Biochemist: The target is a nuclear transport factor 2 family protein from Pseudonocardiaceae.

Target sequence: MSARTDLGYDPDRLCAEFLAPWNDHDVEAAIATFSGDGFWEFTVGSEPWGRTYTGREALREAIGAVFTAIPDIHYEVVRYHAAPTHLTMEVLVTGTNGEGKKLNYQACDILSLDAGKVTGKRSYRKVVS

Starting minibinder: MTPEEMAKLLATAMTSDDPEFYAFVLLKYKDELSQFSDEELEEVKKLVAKLAKEARKKRKKRQ

Co-folded model of the target and the binder:
Amino acid sequence: MSARTDLGYDPDRLCAEFLAPWNDHDVEAAIATFSGDGFWEFTVGSEPWGRTYTGREALREAIGAVFTAIPDIHYEVVRYHAAPTHLTMEVLVTGTNGEGKKLNYQACDILSLDAGKVTGKRSYRKVVS
Amino acid sequence: MTPEEMAKLLATAMTSDDPEFYAFVLLKYKDELSQFSDEELEEVKKLVAKLAKEARKKRKKRQ
């Protein structure tokens, strides 16, 4: 059996369906891709793993705050690395910050999975200088 | 917290290259922001715009 048939999900479809609401800036559709107690670890926070937002209300606020911060934010899949219980998504992030500077950097999102549903998102990013 | 102090925090965050840092600051100070009057919020917005413009000019001079 190929590694793809052992995954239990279609990684191309999962990447596309996960990012579509983020690119539409549709907060409710974005949180719907997570499990009910799903979490997101930000790139920043007081812990070594960043700040964690867990559950639908916290995710609603966190995702909404990103869309408020960068209203034209956009994510393009560069590549992914699929496994049965997680999918690592490398994405190109673009947008315009509050002073009008164009953002153009790559990020890495490790998606924890259960039966193809996202249970967690751990975010990392390149610092462009 | 004064409108000027809030504006300095927000201007630093909004000029960041990290959307999650700006989002983090917005979430961290949500309660303080909610306690400002509409007039104070308008002052914050004006000061943020001024500070962000000044930061952009300063960055361009160094380049």
């Amino acid at each position: 059996m190929s590694a793809r048939t052992d995954l239990g999900y279609d990684p191309d479809r999962l990447c596309a369906e996960f990012l579509a609401p983020w690119n539409d800036h549709d907060v409710e559709a974005a949180i719907a891709t997570f499990s009910g107690d799903g979490f997101w670890e930000f790139t920043v926070g007081s812990e070594p793993w960043g700040r964690t937002y867990t559950g639908r209300e916290a995710l609603r606020e966190a995702i909404g705050a990103v869309f408020t911060a960068i209203p034209d934010i956009h994510y393009e899949v560069v590549r992914y690395h699929a496994a049965p219980t997680h999918l690592t998504m490398e994405v190109l992030v673009t947008g315009t910050n509050g002073e009008g500077k164009k953002l153009n950097y790559q990020a890495c999102d490790i998606l924890s999975l259960d039966a193809g549903k996202v249970t967690g998102k751990r975010s990392y990013r390149k610092v462009v200088s | 917290m004064t409108p000027e102090e809030m504006a300095k925090l927000l201007a630093t965050a909004m000029t960041s290259d990290d959307p999650e840092f700006y989002a983090f600051v917005l979430l961290k100070y949500k309660d303080e922001l909610s306690q400002f009057s509409d007039e104070e919020l308008e002052e914050v917005k004006k000061l943020v715009a001024k500070l962000a413009k000044e930061a952009r000019k300063k960055r361009k001079k160094r380049q």

Structural biologist: Every structure and effect here is a computed prediction, with no binding measurements behind it.

Biochemist: What do D17→I and F21→L do to the binder?

Structural biologist: Predicted affinity falls sharply, and no reliable complex emerges. In the starting design, our template, loop residue D17 forms a salt bridge with target K101, while F21 on helix 2 rests against target V44. Isoleucine cannot pair with a charge and leucine offers less surface, so either could contribute.

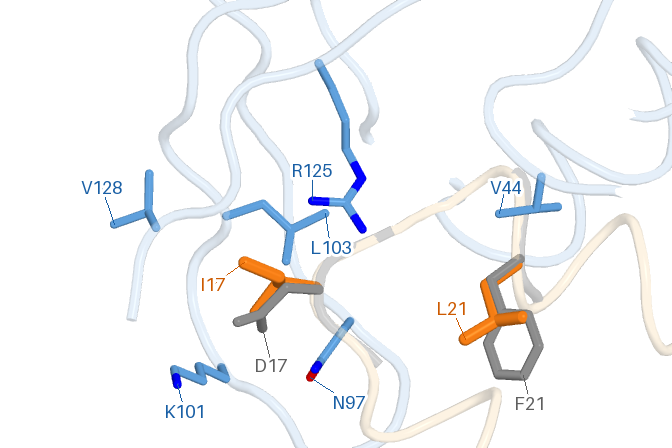
D17→I and F21→L near target V44, K101, L103 and R125, with old side chains gray, new ones orange and target residues blue. Only one of the repeated predictions is pictured each time, with dashes for its possible hydrogen bonds; the text follows the consensus of the predictions, so the two can differ.

Biochemist: How about S16→G, D18→E and F24→L?

Structural biologist: They are expected to hurt badly. G16 preserves the backbone hydrogen bond to target N97, but the longer E18 loses aspartate's hydrogen bond to target T43 and salt bridge to R125. Where F24 spreads across target F42, V44, G45 and R51, leucine reaches only R51, suggesting this patch suits a broad ring.

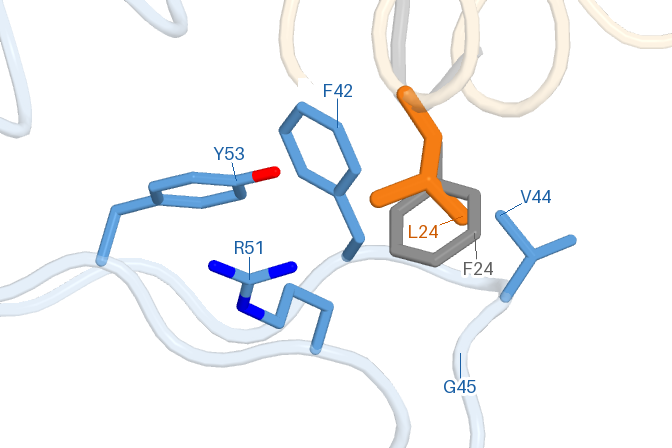
F24→L beside target F42, V44, G45 and R51.

Biochemist: And D17→T with L26→F?

Structural biologist: This mutant is predicted to destabilize the complex. T17 still lies against target K101 and L103 and keeps the backbone bond to R125, but has no charge for the salt bridge. On helix 2, L26 sits against target T68, whereas phenylalanine only grazes A65.

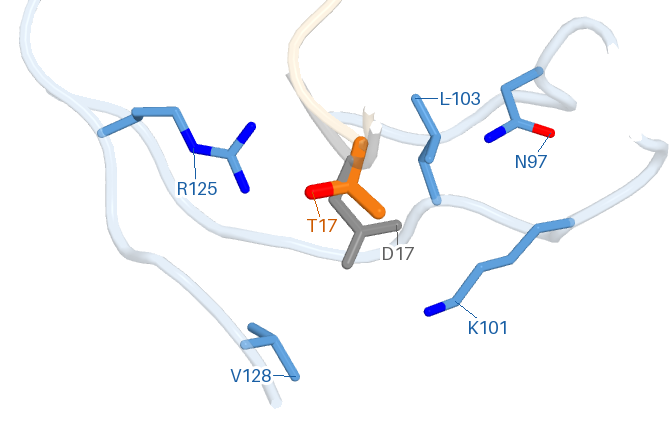
D17→T near target K101, L103 and R125.

Biochemist: What happens with Y22→F, L26→F and L27→Y?

Structural biologist: Predicted affinity drops steeply. F22 extends from target A69 to A65 and T68, but F26 again makes little contact. Y27 meets target R51 and Y53, giving up leucine's contacts with E61, A62 and A65. The ring may be too large to settle against that target helix.

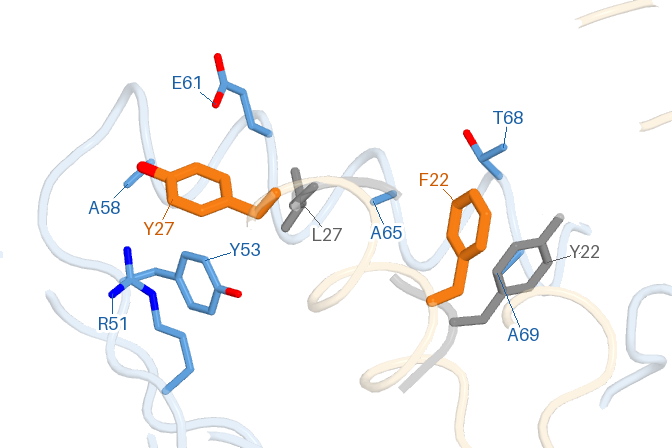
L27→Y and Y22→F with target R51, Y53, A65, T68 and A69.

Biochemist: Suppose the binder takes E20→Y, F21→H and L27→V.

Structural biologist: That is expected to hurt severely, leaving no trustworthy binding mode. The template's E20 lies against target W40 and F42 and hydrogen-bonds to T43, including its backbone, an arrangement tyrosine probably cannot copy. Histidine also brings polarity to target V44, and valine shortens the reach of position 27.

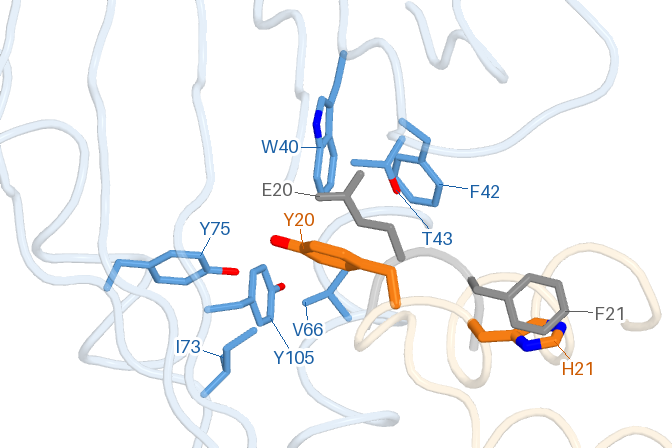
E20→Y and F21→H, laid onto the template's pose, near target W40, F42 and T43.

Biochemist: What about F24→Q, L27→Y and R56→F?

Structural biologist: Strong destabilization is predicted, and the binder's placement becomes uncertain. Glutamine replaces the ring covering target F42 and V44, tyrosine adds bulk at 27, and phenylalanine cannot supply the hydrogen bond from R56, on helix 3, to the backbone of target E99. Their effects cannot be separated.

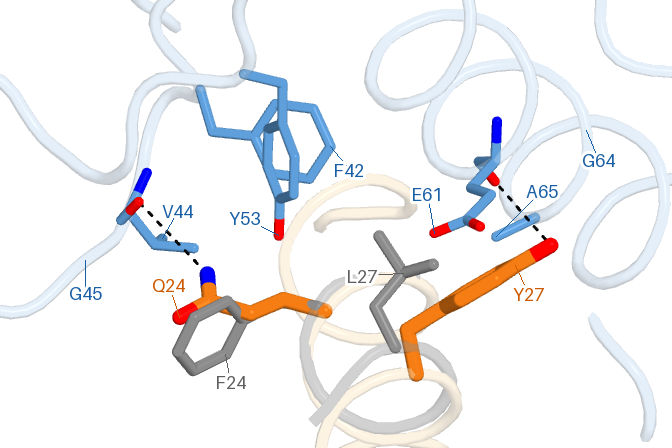
F24→Q and L27→Y among target F42, V44, Y53, E61 and A65.

Biochemist: How does D18→Y with F24→I fare?

Structural biologist: Predicted affinity plunges, with no dependable docking. Tyrosine is much bulkier than the aspartate that engages target T43 and R125, and branched isoleucine may cover target F42 and V44 less well than a flat ring.

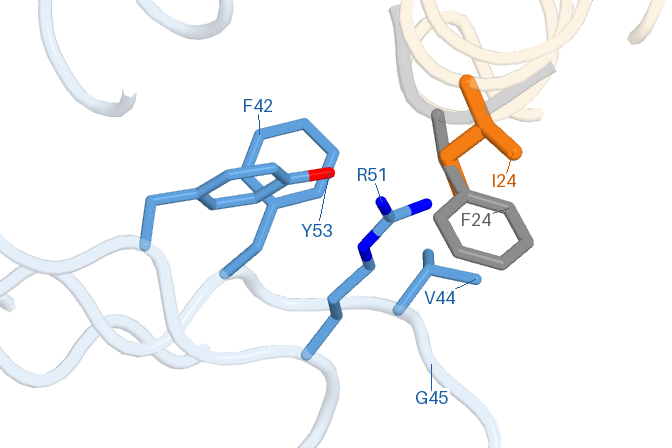
F24→I beside target F42, V44, G45 and R51.

Biochemist: What of K28→E, E32→D and K60→R?

Structural biologist: These are expected to help, and this mutant becomes the template. None of the original residues touches the target consistently. E28, on helix 2, now forms a salt bridge with target R51, while D32 and R60 stay clear and binder R56 loses its bond to target E99. The new charge pair may contribute, but it is not tested alone.

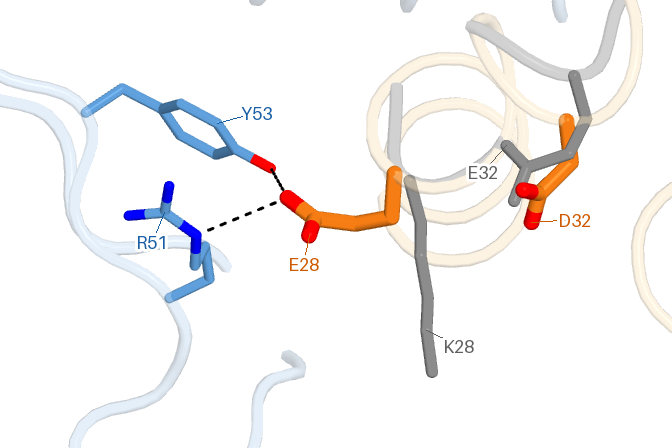
K28→E and E32→D with target R51 and Y53.

Biochemist: On that template, what do A23→I, L26→W and L27→Y give?

Structural biologist: A large fall in predicted affinity, and no credible complex. A23 nestles against target F42, A65 and V66, L26 against T68 and A69, and L27 between F42, Y53 and the helix carrying A62. Enlarging them all plausibly holds helix 2 away from the surface.

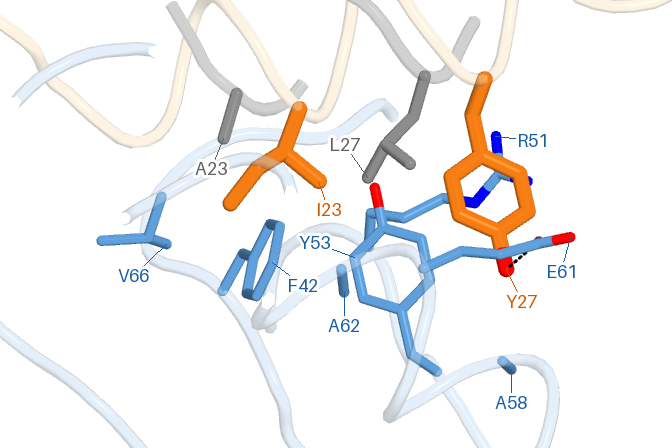
L27→Y and A23→I near target F42, Y53, A62 and V66.

Biochemist: And L9→I with T15→S, in helix 1?

Structural biologist: Predicted affinity is essentially unchanged, so the template stays. Position 9 has no lasting target contact either way. Serine, like threonine, touches target E99 and bonds through the backbone to N97, so the methyl group seems dispensable.

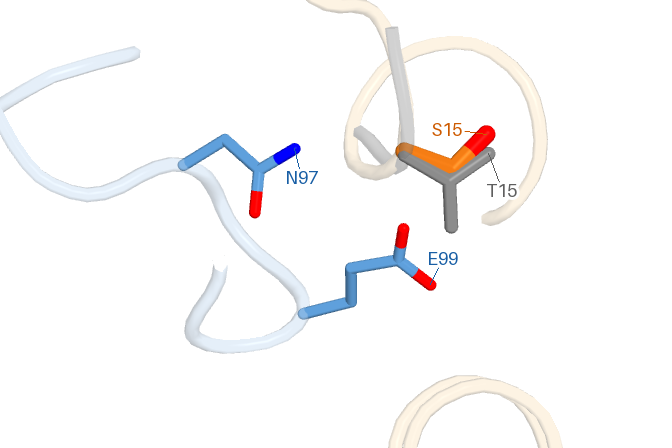
T15→S beside target N97 and E99.

Biochemist: What comes of D18→N and Y22→E?

Structural biologist: They are predicted to stabilize the complex, and both are carried forward. N18 loses the salt bridge to target R125 but still lies against it and hydrogen-bonds to T43, so size and polarity may matter more than charge here. E22 touches target A69, as tyrosine does. Binder R56 gains a salt bridge with target E99, while M14 and T15 lose backbone bonds. No single change clearly explains the gain.

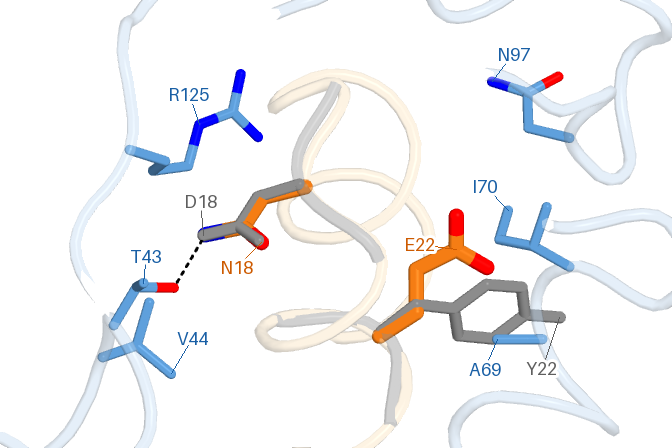
D18→N and Y22→E with target T43, A69 and R125.

Biochemist: What if M14→R and A23→R go in?

Structural biologist: The pair is expected to hurt greatly, and no convincing pose remains. M14, on helix 1, leans on target G98 and E99. Arginine might suit that acidic neighbor, but at 23 it would push a long, charged side chain into alanine's snug, nonpolar site by target F42 and V66.

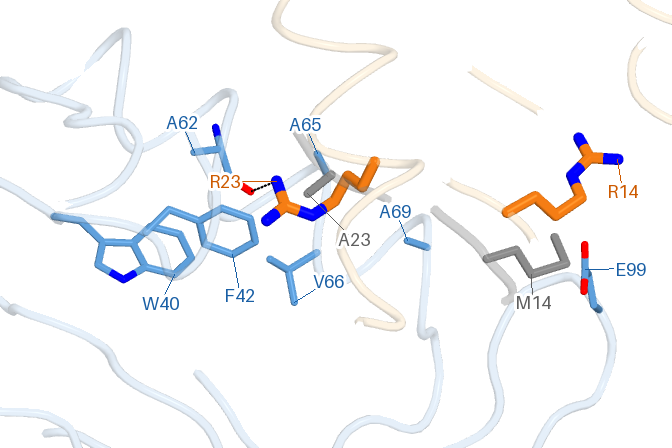
A23→R and M14→R near target F42, A65, V66 and E99.

Biochemist: How do F21→M and L27→I compare with the template?

Structural biologist: Predicted affinity falls. M21 still covers target V44, and I27 keeps Y53, A62 and A65 but loses F42 and E61. Further away, binder D17 loses its salt bridge to target K101 as N18 gains a hydrogen bond to R125. That rearranged loop could matter more than either side chain.

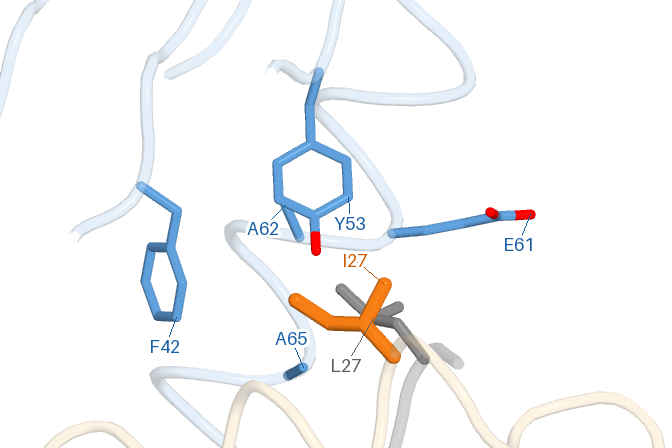
L27→I among target F42, Y53, E61, A62 and A65.

Biochemist: And L27→I paired with E28→K?

Structural biologist: That is expected to help, giving a new template. I27 contacts target Y53, E61, A62 and A65, missing only F42 among leucine's partners. Restoring K28 removes the salt bridge to target R51, so that bridge is apparently not essential. The contacts do not explain the improvement.

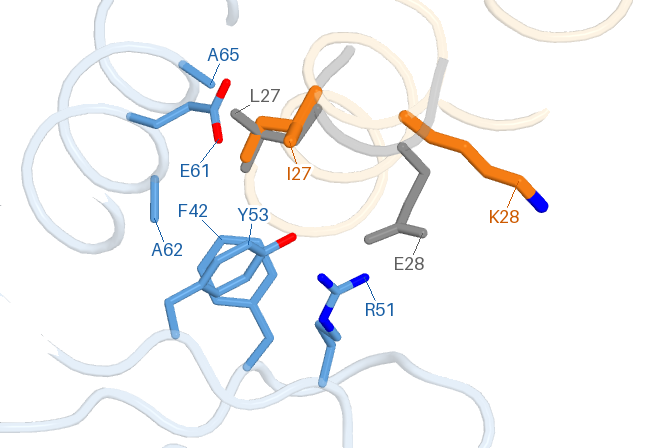
L27→I and E28→K with target R51, Y53, E61, A62 and A65.

Biochemist: What about D17→Q and I27→R?

Structural biologist: They are predicted to destabilize the complex heavily, leaving its geometry in doubt. Glutamine removes the charge that pairs with target K101. Arginine could in principle reach target E61, but is probably too long and polar for isoleucine's place by Y53, A62 and A65.

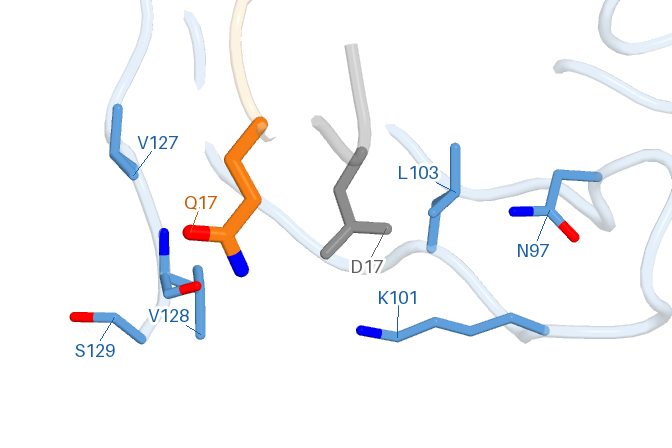
D17→Q, laid onto the template's pose, near target N97, K101 and L103.

Biochemist: Then D17→N with A52→L?

Structural biologist: Predicted affinity falls a long way. N17 retains target L103 and the backbone bond to R125, and adds a hydrogen bond to N97, but loses K101 entirely. Position 52, on helix 3, only brushes target E99 before and after. Since asparagine nearly matches aspartate in shape, the missing charge is the likelier cause.

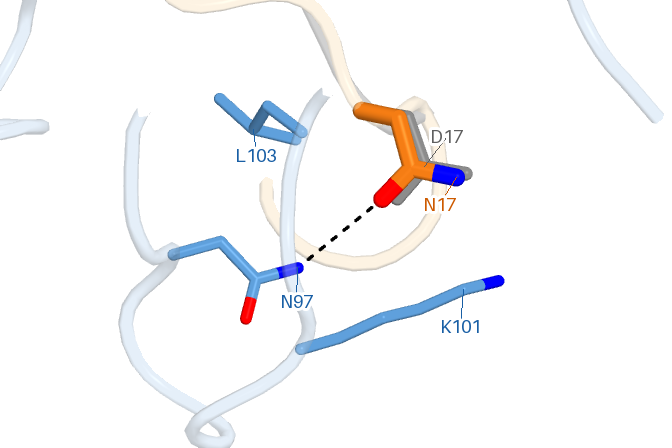
D17→N beside target N97, K101 and L103.

Biochemist: What do P3→K and F21→M do?

Structural biologist: Predicted affinity rises, and both enter the template. Position 3, in helix 1, has no regular target contact as either residue, and methionine takes over phenylalanine's nonpolar contact with target V44. Binder M14 now touches target N97, and A49 and K53 reach E99. M21 and I27 fare worse together in the earlier mutant, so their effect seems to depend on context.

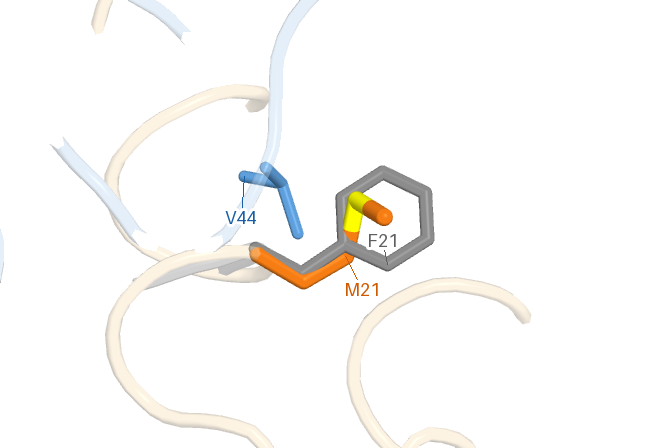
F21→M against target V44.

Biochemist: And S16→A, D17→L and E20→P?

Structural biologist: These are expected to hurt substantially, with no well-defined complex. S16 only skims target R125, but leucine forfeits the salt bridge to K101. Proline cannot make glutamate's side-chain hydrogen bonds to target T43, and may distort the start of helix 2.

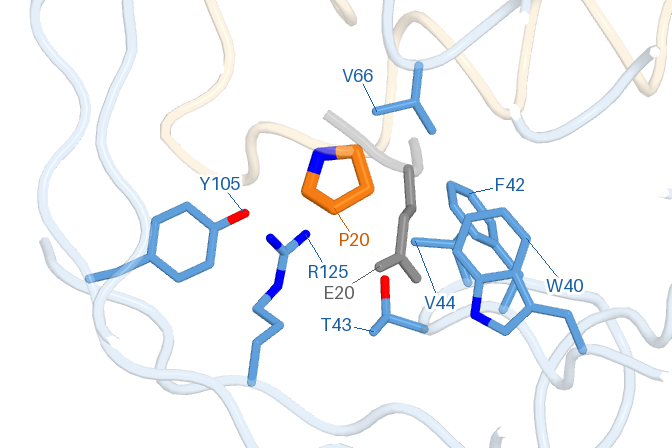
E20→P near target W40, F42 and T43.

Biochemist: Which design is best overall?

Structural biologist: The template carrying P3→K, D18→N, F21→M, Y22→E, L27→I, E32→D and K60→R, with K28 restored. Its predicted affinity is far above the starting design's, and its interface is modelled with confidence.

Final sequence: MTKEEMAKLLATAMTSDNPEMEAFVLIKYKDDLSQFSDEELEEVKKLVAKLAKEARKKRRKRQ

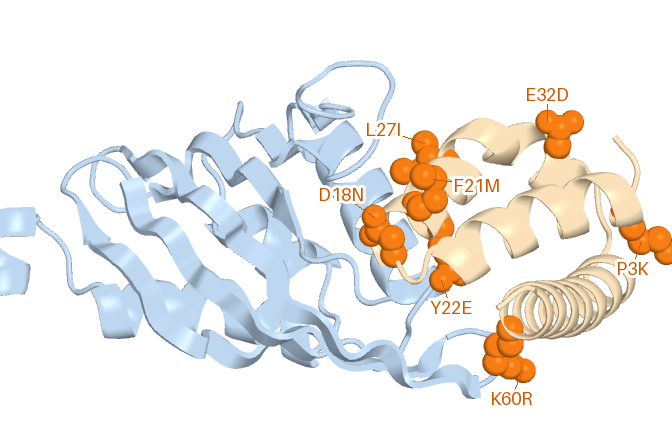
The whole final complex, with the target pale blue, the binder pale orange and side chains that differ from the start as orange spheres.

Biochemist: So what does this target want from a binder?

Structural biologist: The predictions favor a polar loop leading into a closely fitted helix 2, though substitutions come in groups, so individual preferences are inferred. The loop wants aspartate at 17 for target K101, and a short hydrogen-bonding residue at 18, asparagine or aspartate, for T43 and R125.

On helix 2, they favor keeping P19 against target I70, I73, L103 and Y105, glutamate at 20 for T43, tiny alanine at 23 against F42 and V66, and phenylalanine at 24 over F42 and V44. Methionine or phenylalanine suits 21, leucine suits 26, and isoleucine or leucine suits 27, while 22 accepts glutamate. Around the edge, binder M14 rests on the target's N97 to E99 stretch, and K30 and R56 pair with target E61 and E99.

They argue against removing the charge at 17, lengthening 18, replacing E20 or F24, enlarging 23, and putting aromatic rings at 26 or 27 or arginine at 27.